Designing a minibinder against bacterioferritin

A methionine, with its flexible, sulfur-bearing side chain, is the most distinctive residue of this site on bacterioferritin, the iron-storage protein of bacteria. The site spans helices and a stretch of loop, and the binder is a helical protein of 93 residues.

Target sequence: MQGEAKVLQELNRILTRKLTAINQYFLHARMYKNWGFDVLNSTIYKASIEEMKHADVIIERLLFLGGIPNLQDLGKLYIGEDPREMLELDHKVQNADVEAIREAIQHCEQHRDYVTRDQLSTLLDQQEEHLDWLETQLDLINQLGISTYLQTKLHKES

Starting binder: MKEEKIEEVEKKLKELLGKTPEELQRVLRQRAEIDPDVMLVVIEALKDFDIDASFEDYEEFVEKTVKEYNVDAELFLLAFSQIVIYLRIKKAQ

This is the structural model for those sequences.
């Protein structure tokens, strides 16, 4: 099946963003693990895995529509030096990715690609959930202070 | 000694994957710097894995492999999945 050129272009834009985010979240998750913040490690690792699942969905849709997935350029990684900065940089990436999906949905609707629109809407819901989690963490840091906040992140509930 | 293992990983990845984008090479080296032994297991697992399997199907394969070789599950999953995604895209081109 041959998809609309603009839809294919937007899908590839999102794919590049998701492949880039996988690496940023993975490196942040490993840093949290190295510092002993197991709660942050677990949550951010899962976010990296969800980005990988999103990339798979986008690749399958691109191929179905006769497009070619573009892997040649991974975006810039934003690696923080401490947990507050790392959460802020992840928030920046996640917020930009949400906006990119919203733009792609608009193009899908304009070009009557309702199946791609629905698939992207599902990804958008999951991405907004993680964005909300990141905002909640940054708010908790502001309310509790960084030292008190980090004490709550040392051990996973077993 | 760790640097020698990282270089072994990079050599074997080059043999397995051929030419790859510079950014992917950098990422895979970063994973080898964390734990080159896990990366060696990733390379061996890729030889027997069907890259056309769905993400859900490969999760079962990963769990079995991680248990069999007793490696860090998080590092293995991310490294293995990244390479599988790259191979699927390269095959489509």
């Amino acid at each position: 099946m041959q998809g609309e050129a603009k839809v294919l272009q937007e899908l590839n834009r999102i794919l590049t963003r998701k492949l880039t985010a996988i690496n940023q979240y993975f490196l942040h998750a490993r840093m949290y693990k190295n510092w002993g913040f197991d709660v942050l490690n677990s949550t951010i690792y899962k976010a990296s895995i969800e980005e990988m699942k999103h990339a798979d969905v986008i690749i399958e849709r691109l191929l179905f529509l006769g497009g070619i997935p573009n892997l040649q350029d991974l975006g810039k990684l934003y690696i923080g030096e401490d947990p507050r900065e790392m959460l802020e940089l992840d928030h920046k990436v996640q917020n930009a990715d949400v906006e990119a999906i919203r733009e792609a949905i608009q193009h899908c609707e304009q070009h009557r690609d309702y199946v791609t629109r629905d698939q992207l809407s599902t990804l958008l819901d999951q991405q907004e959930e993680h964005l909300d989690w990141l905002e909640t963490q940054l708010d908790l840091i502001n309310q509790l202070g960084i030292s008190t906040y980090l004490q709550t992140k040392l051990h996973k509930e077993s | 000694m760790k640097e020698e293992k990282i270089e072994e990983v990079e050599k074997k990845l080059k043999e397995l994957l051929g030419k790859t984008p510079e950014e992917l090479q950098r990422v895979l080296r970063q994973r080898a710097e964390i734990d080159p032994d896990v990366m060696l297991v990733v390379i061996e697992a890729l030889k027997d894995f069907d890259i056309d399997a769905s993400f859900e199907d490969y999760e079962e394969f990963v769990e079995k492999t991680v248990k069999e070789y007793n490696v860090d599950a998080e590092l293995f999953l991310l490294a293995f999945s990244q390479i599988v995604i790259y191979l699927r895209i390269k095959k489509a081109q």

Every structure and effect here comes from computation, and none has been confirmed by experiment. Each mutant carries one or more replacements in the binder and is compared with the incumbent, the best design up to that point.

Y58, in the binder's fourth helix, has no contacts to go by, because the starting design cannot be placed on the target with confidence. Is Y58R expected to improve, impair or maintain binding?

Result: It likely improves binding greatly, and the mutant becomes the incumbent. R58 forms a salt bridge with the target's D56. That charge pair, which tyrosine cannot make, probably helps fix the binder in place.

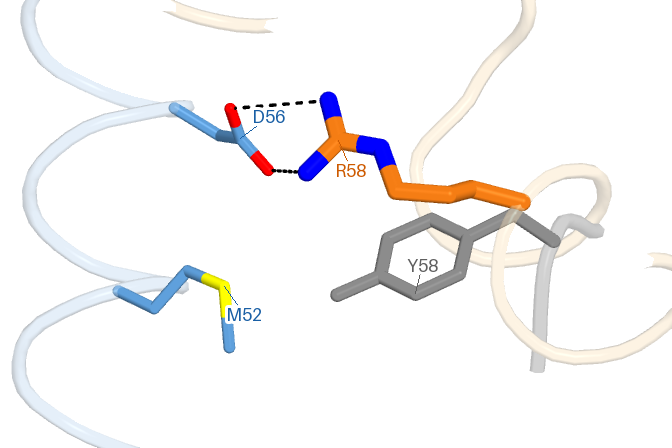
Y58R beside the target's M52 and D56, with the old side chain gray, the new one orange and target residues blue. Dashes in these pictures mark polar contacts in a single prediction; a bond that most other predictions lack is treated as absent in the text.

E74, in the binder's fifth helix, rests against the target's Y45. Would E74D be affinity-enhancing, affinity-reducing or neutral?

Result: Neutral, by prediction, so E74 stays. Aspartate keeps the contact with Y45 and adds a hydrogen bond to it. Either acid seems to suit the spot.

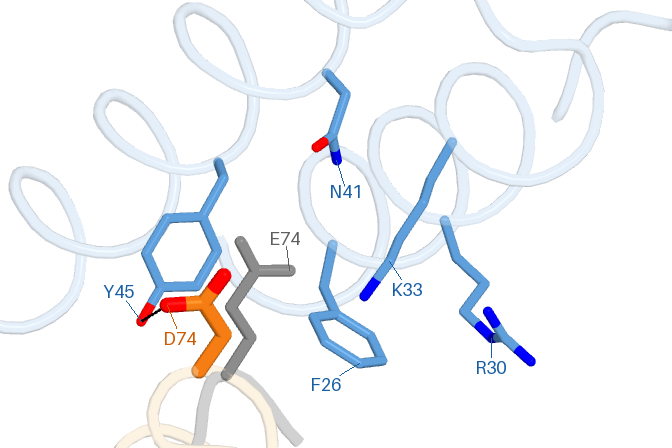
E74D with the target's F26, R30, K33, N41 and Y45.

In the binder's second helix, V27 lies against the target's N23, while R31 hydrogen-bonds to that asparagine and leans on the target's F26. What effect do V27T and R31F have together?

Result: Favourable: predicted binding improves, and both enter the incumbent. T27 still meets N23, and F31 keeps the F26 contact but loses the hydrogen bond. A hydroxyl may suit the polar asparagine, and one aromatic ring the other, but neither replacement can be credited alone.

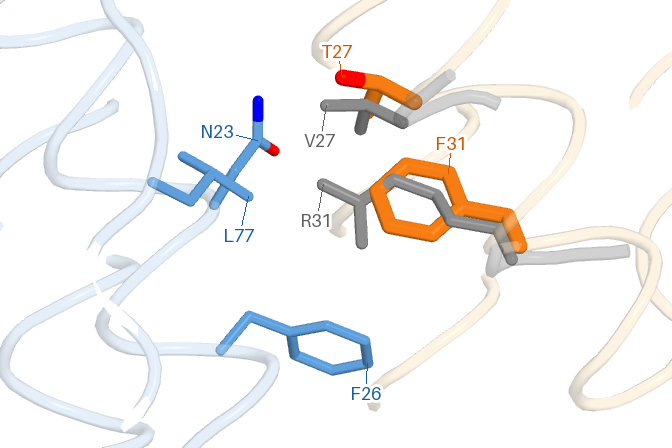
V27T and R31F with the target's N23, F26 and L77.

D72, in a binder loop, forms a salt bridge with the target's R30. Is D72K likely to strengthen binding?

Result: No, it probably weakens it, and D72 is kept. Lysine finds no lasting partner on the target. Reversing the charge removes the bridge and presumably brings repulsion from R30.

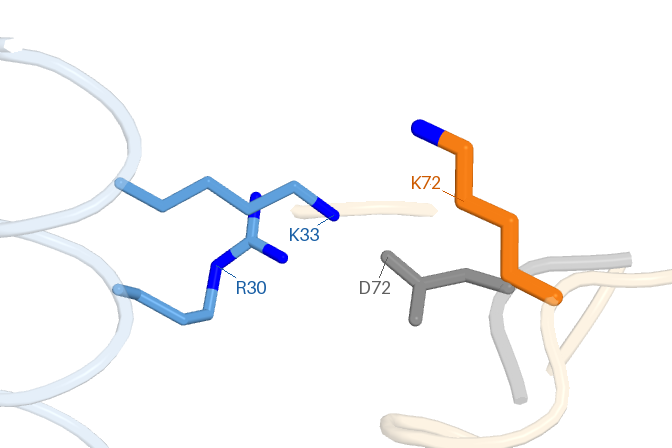
D72K with the target's R30 and K33.

E23, in the binder's second helix, touches L74 in the target's loop. Should E23Q improve, impair or maintain binding?

Result: It likely maintains binding, and the incumbent stands. Glutamine touches L74 too, while the binder's Q93 gains a hydrogen bond to the backbone of the target's P69. Length and polarity may matter more here than charge.

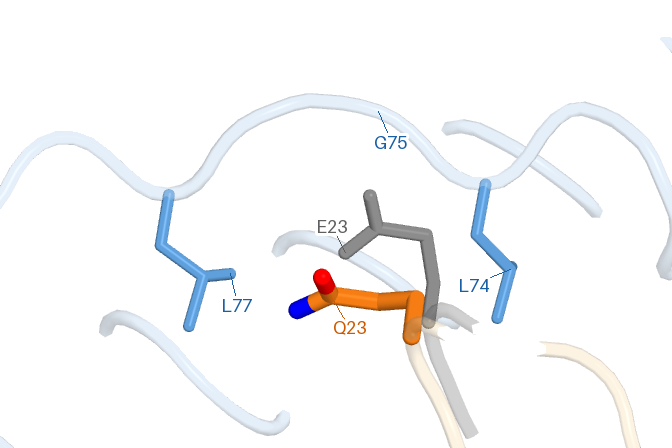
E23Q with the target's L74, G75 and L77.

In the binder's loops, P21 grazes the target's L71, and D72 pairs with the target's R30. Is the combination of P21V and D72N affinity-enhancing, affinity-reducing or neutral?

Result: Affinity-reducing in the model, so both are dropped. V21 sits more firmly on L71 and the binder's Q93 bonds to the target's P69 backbone, but N72 only brushes the target's K33. The lost salt bridge is a plausible cause, as with D72K, though the valine may share the blame.

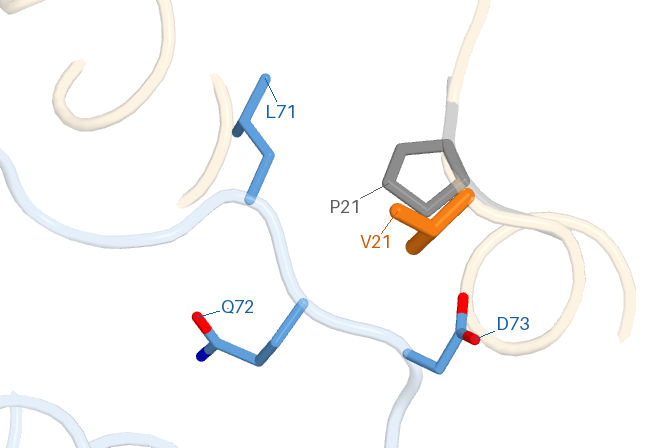
P21V with the target's L71, Q72 and D73.

L78, in the binder's fifth helix, nestles among the target's F26, Y45, I49 and M52. How does L78P affect binding?

Result: Neutral: predicted binding is essentially unaltered, and leucine stays. Proline loses I49 but keeps the rest. Elsewhere, binder I34 reaches target F26, binder E74 pairs with target K33, and the bond from Q93 to the target's P69 appears. These gains may offset the strain proline usually puts on a helix.

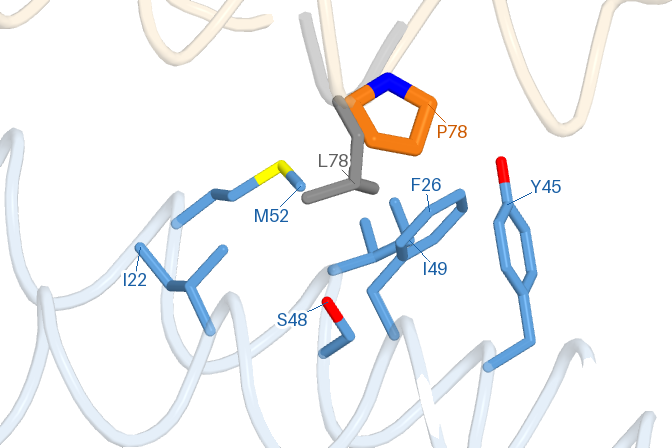
L78P with the target's I22, F26, Y45, S48, I49 and M52.

A92, near the end of the binder's fifth helix, lightly touches the target's L63. Is A92R likely to strengthen binding?

Result: No, it probably weakens it, and A92 remains. Arginine makes fuller contact with L63, but a long, charged side chain may be poorly accommodated on this nonpolar patch.

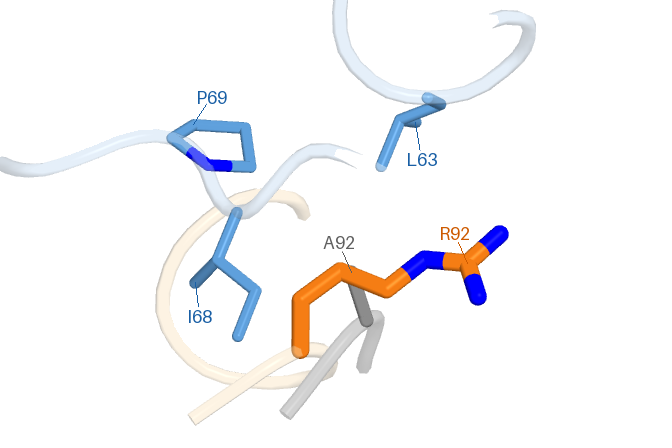
A92R with the target's L63, I68 and P69.

The binder's R58 pairs with the target's D56, and its L78 contacts the target's F26, Y45, I49 and M52. Do R58Y and L78F together improve, impair or maintain binding?

Result: They likely impair it, and neither is kept. Y58 holds no stable contact, while F78 trades Y45 and I49 for the target's I22 and S48. Neighbouring contacts shift, with binder F55 leaving M52 and binder I85 moving onto it. Undoing the earlier salt bridge probably costs something, but the ring's own effect cannot be separated.

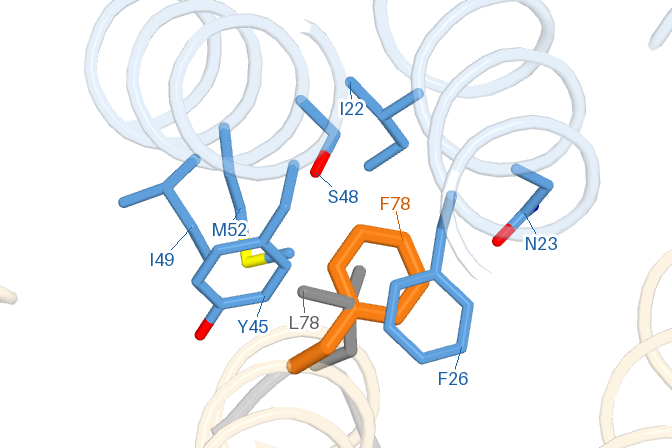
L78F with the target's I22, N23, F26, Y45, S48, I49 and M52.

E59, in the binder's fourth helix, just reaches the target's K53. Would E59L be affinity-enhancing, affinity-reducing or neutral?

Result: It is predicted to be affinity-reducing, so E59 stays. Leucine makes no regular contact, although binder L77 gains one with target M52. The acid may offer a loose attraction to K53 that leucine lacks.

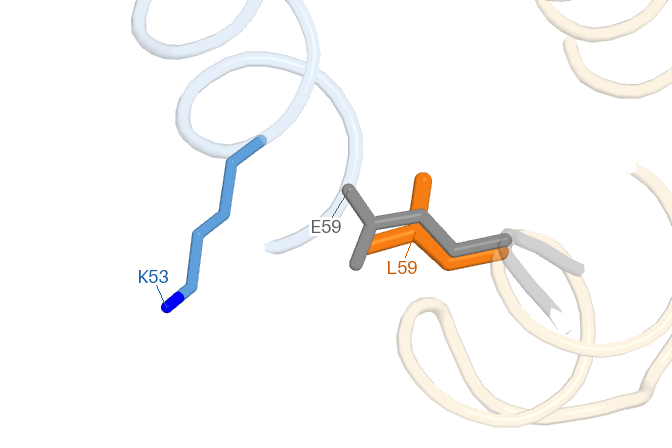
E59L with the target's K53.

S81, in the binder's fifth helix, sits against the target's M52. What does S81V do to binding?

Result: Strongly unfavourable: computed binding suffers greatly, and serine is retained. Valine still meets M52, and binder E74 gains a salt bridge with target K33, so the contacts do not explain the loss. A branched side chain may be too bulky this close to the methionine.

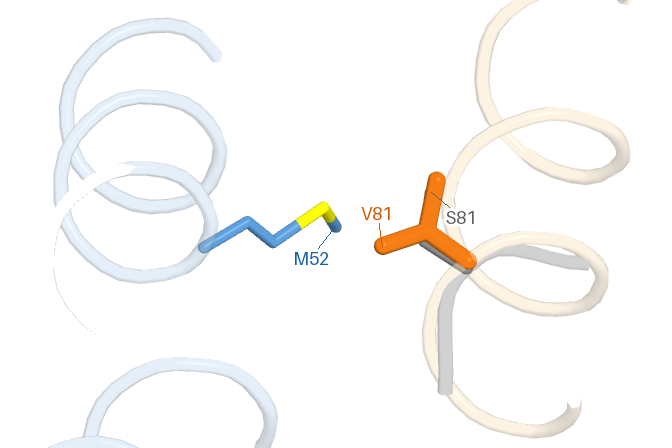
S81V with the target's M52.

Q82, also in the binder's fifth helix, hydrogen-bonds to the target's N23. Is Q82N likely to strengthen binding?

Result: Yes, likely by a wide margin, and this mutant becomes the incumbent. Asparagine keeps the hydrogen bond with a shorter reach. Binder E23 now also meets target G75 and K76, and binder F31 meets target L27, though binder I85 leaves target L19. The shorter amide may let the two surfaces settle together better.

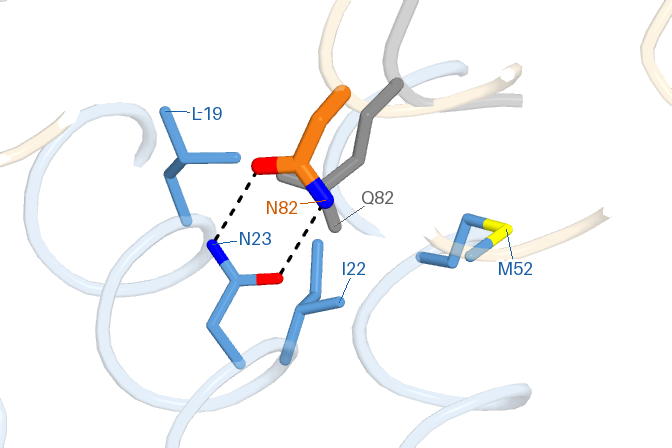
Q82N with the target's L19, I22, N23 and M52.

I85, a turn further along that binder helix, contacts the target's I59. Is I85F expected to improve, impair or maintain binding?

Result: It likely maintains binding, so I85 stays. The ring spreads over the target's L19, M52, A55, D56 and I59. Binder Y86 gains target L71, while binder A92 loses target P69. There seems to be room for bulk, but no net reward.

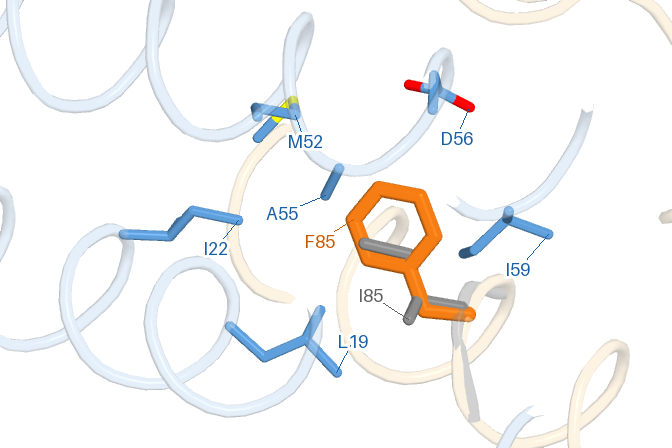
I85F with the target's L19, I22, M52, A55, D56 and I59.

In the binder's second helix, E23 lies along the target's L74, G75 and K76, and I34 skims the target's F26, L27 and R30. Are E23V and I34A together affinity-enhancing, affinity-reducing or neutral?

Result: Sharply affinity-reducing in the prediction, and both are discarded. V23 touches the target's L74 and L77 but loses G75 and K76, and A34 retains only a faint contact with R30. Binder D72 loses its salt bridge, and binder F31 and L77 also lose contacts. The smaller side chains may reseat the helix, with neither one's share known.

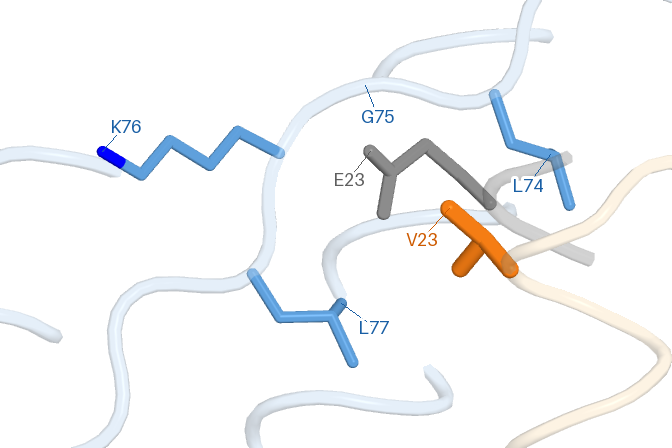
E23V with the target's L74, G75, K76 and L77.

The binder's L77, in its fifth helix, presses against the target's M52. What is the effect of L77K?

Result: Strongly unfavourable: modelled binding falls steeply, and leucine stays. Lysine leaves M52 for the target's I49. This probably removes nonpolar cover from the methionine and places a charge against a greasy surface.

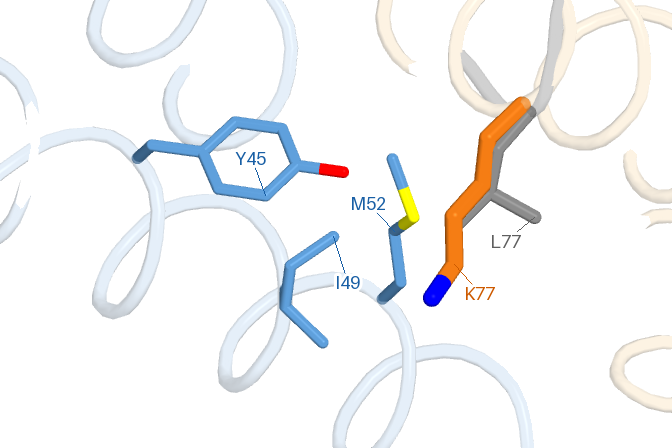
L77K with the target's Y45, I49 and M52.

In the same binder helix, L75 touches the target's F26, and L78 touches both F26 and M52. Are L75V and L78Q together likely to strengthen binding?

Result: No, they probably weaken it, and both leucines remain. V75 only grazes the target's F26 and R30. Q78 keeps leucine's partners and hydrogen-bonds to the target's S48 and I22 backbone, while binder F31 loses target L27. The new bonds may not repay the thinner nonpolar cover around F26, though either replacement could be responsible.

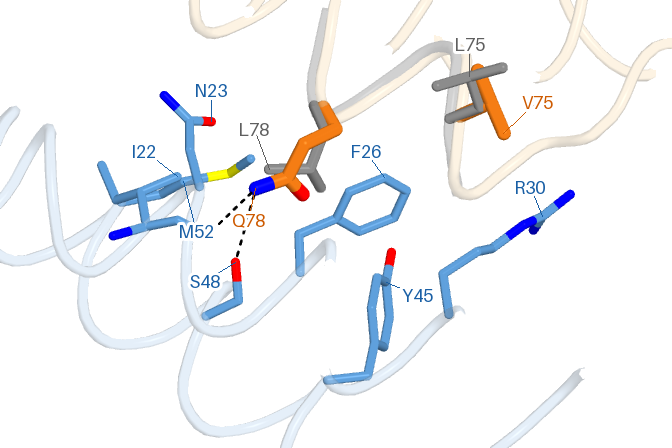
L75V and L78Q with the target's I22, N23, F26, R30, Y45, S48 and M52.

L24, in the binder's second helix, has only a glancing contact with the target's L74. Should L24N improve, impair or maintain binding?

Result: It likely impairs binding severely, and L24 is kept. Asparagine touches L74 just as lightly, but binder E23 loses target G75 and K76, and binder F31 loses target L27. Leucine may support the helix that presents those residues.

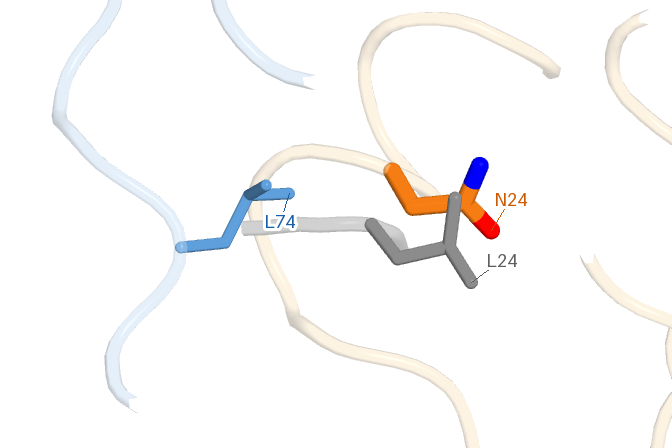
L24N with the target's L74.

The binder's E23 runs beside L74, G75 and K76 of the target's loop. Would E23Y be affinity-enhancing, affinity-reducing or neutral?

Result: It is predicted to reduce affinity greatly, so E23 stays. Tyrosine meets the target's L71 and L74 but gives up G75 and K76. Binder T27, F31 and I89 lose target N23, L27 and N70, respectively. Given the glutamine and valine mutants, this loop seems to prefer a slender, polar side chain.

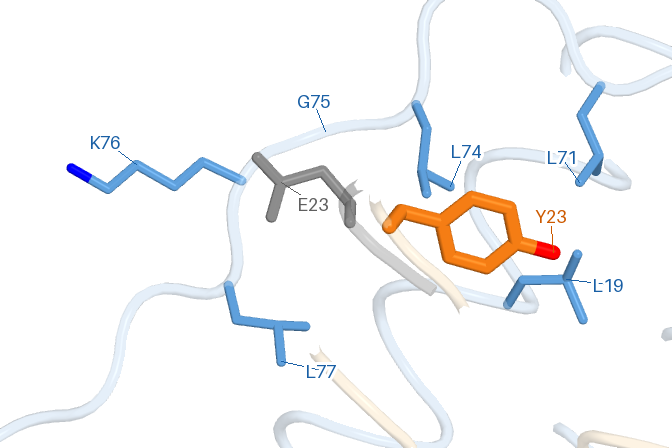
E23Y with the target's L19, L71, L74, G75, K76 and L77.

The best design overall carries V27T, R31F, Y58R and Q82N. It has a confidently modelled interface and is predicted to bind far better than the start.

Final binder: MKEEKIEEVEKKLKELLGKTPEELQRTLRQFAEIDPDVMLVVIEALKDFDIDASFEDREEFVEKTVKEYNVDAELFLLAFSNIVIYLRIKKAQ

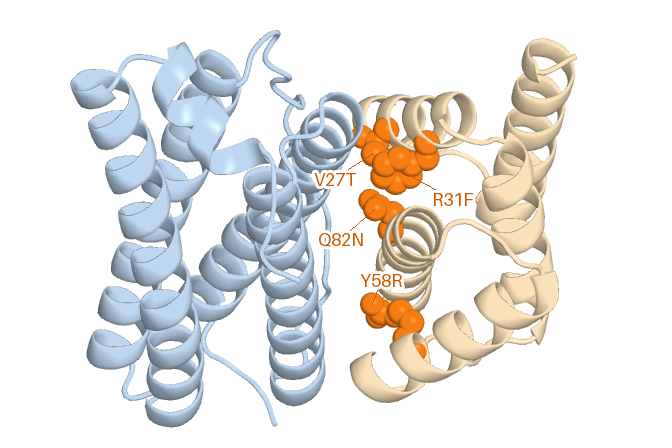
The final complex, with the target pale blue, the binder pale orange and the side chains that differ from the start as orange spheres.

What does this target want from a binder? The predictions favour nonpolar cover for the target's M52 and F26. Binder F55, L77 and L78 surround the methionine alongside a small S81, while F31, L75 and L78 meet the phenylalanine. For the target's N23, they favour a short amide at binder position 82, with T27 nearby.

Around this core they favour complementary charges: arginine at binder position 58 for the target's D56, and an acid at 72 for its R30. The final model also pairs binder E74 with target K33 and binder R88 with target E60. The target's loop is met by a slender, polar residue at binder position 23 and by binder I89, A92 and Q93.

The predictions argue against a positive charge at binder positions 72, 77 or 92, valine at 81, tyrosine at 23, and giving up L24 or E59 for asparagine or leucine, respectively. Extra contacts alone, as with I85F, need not improve predicted binding.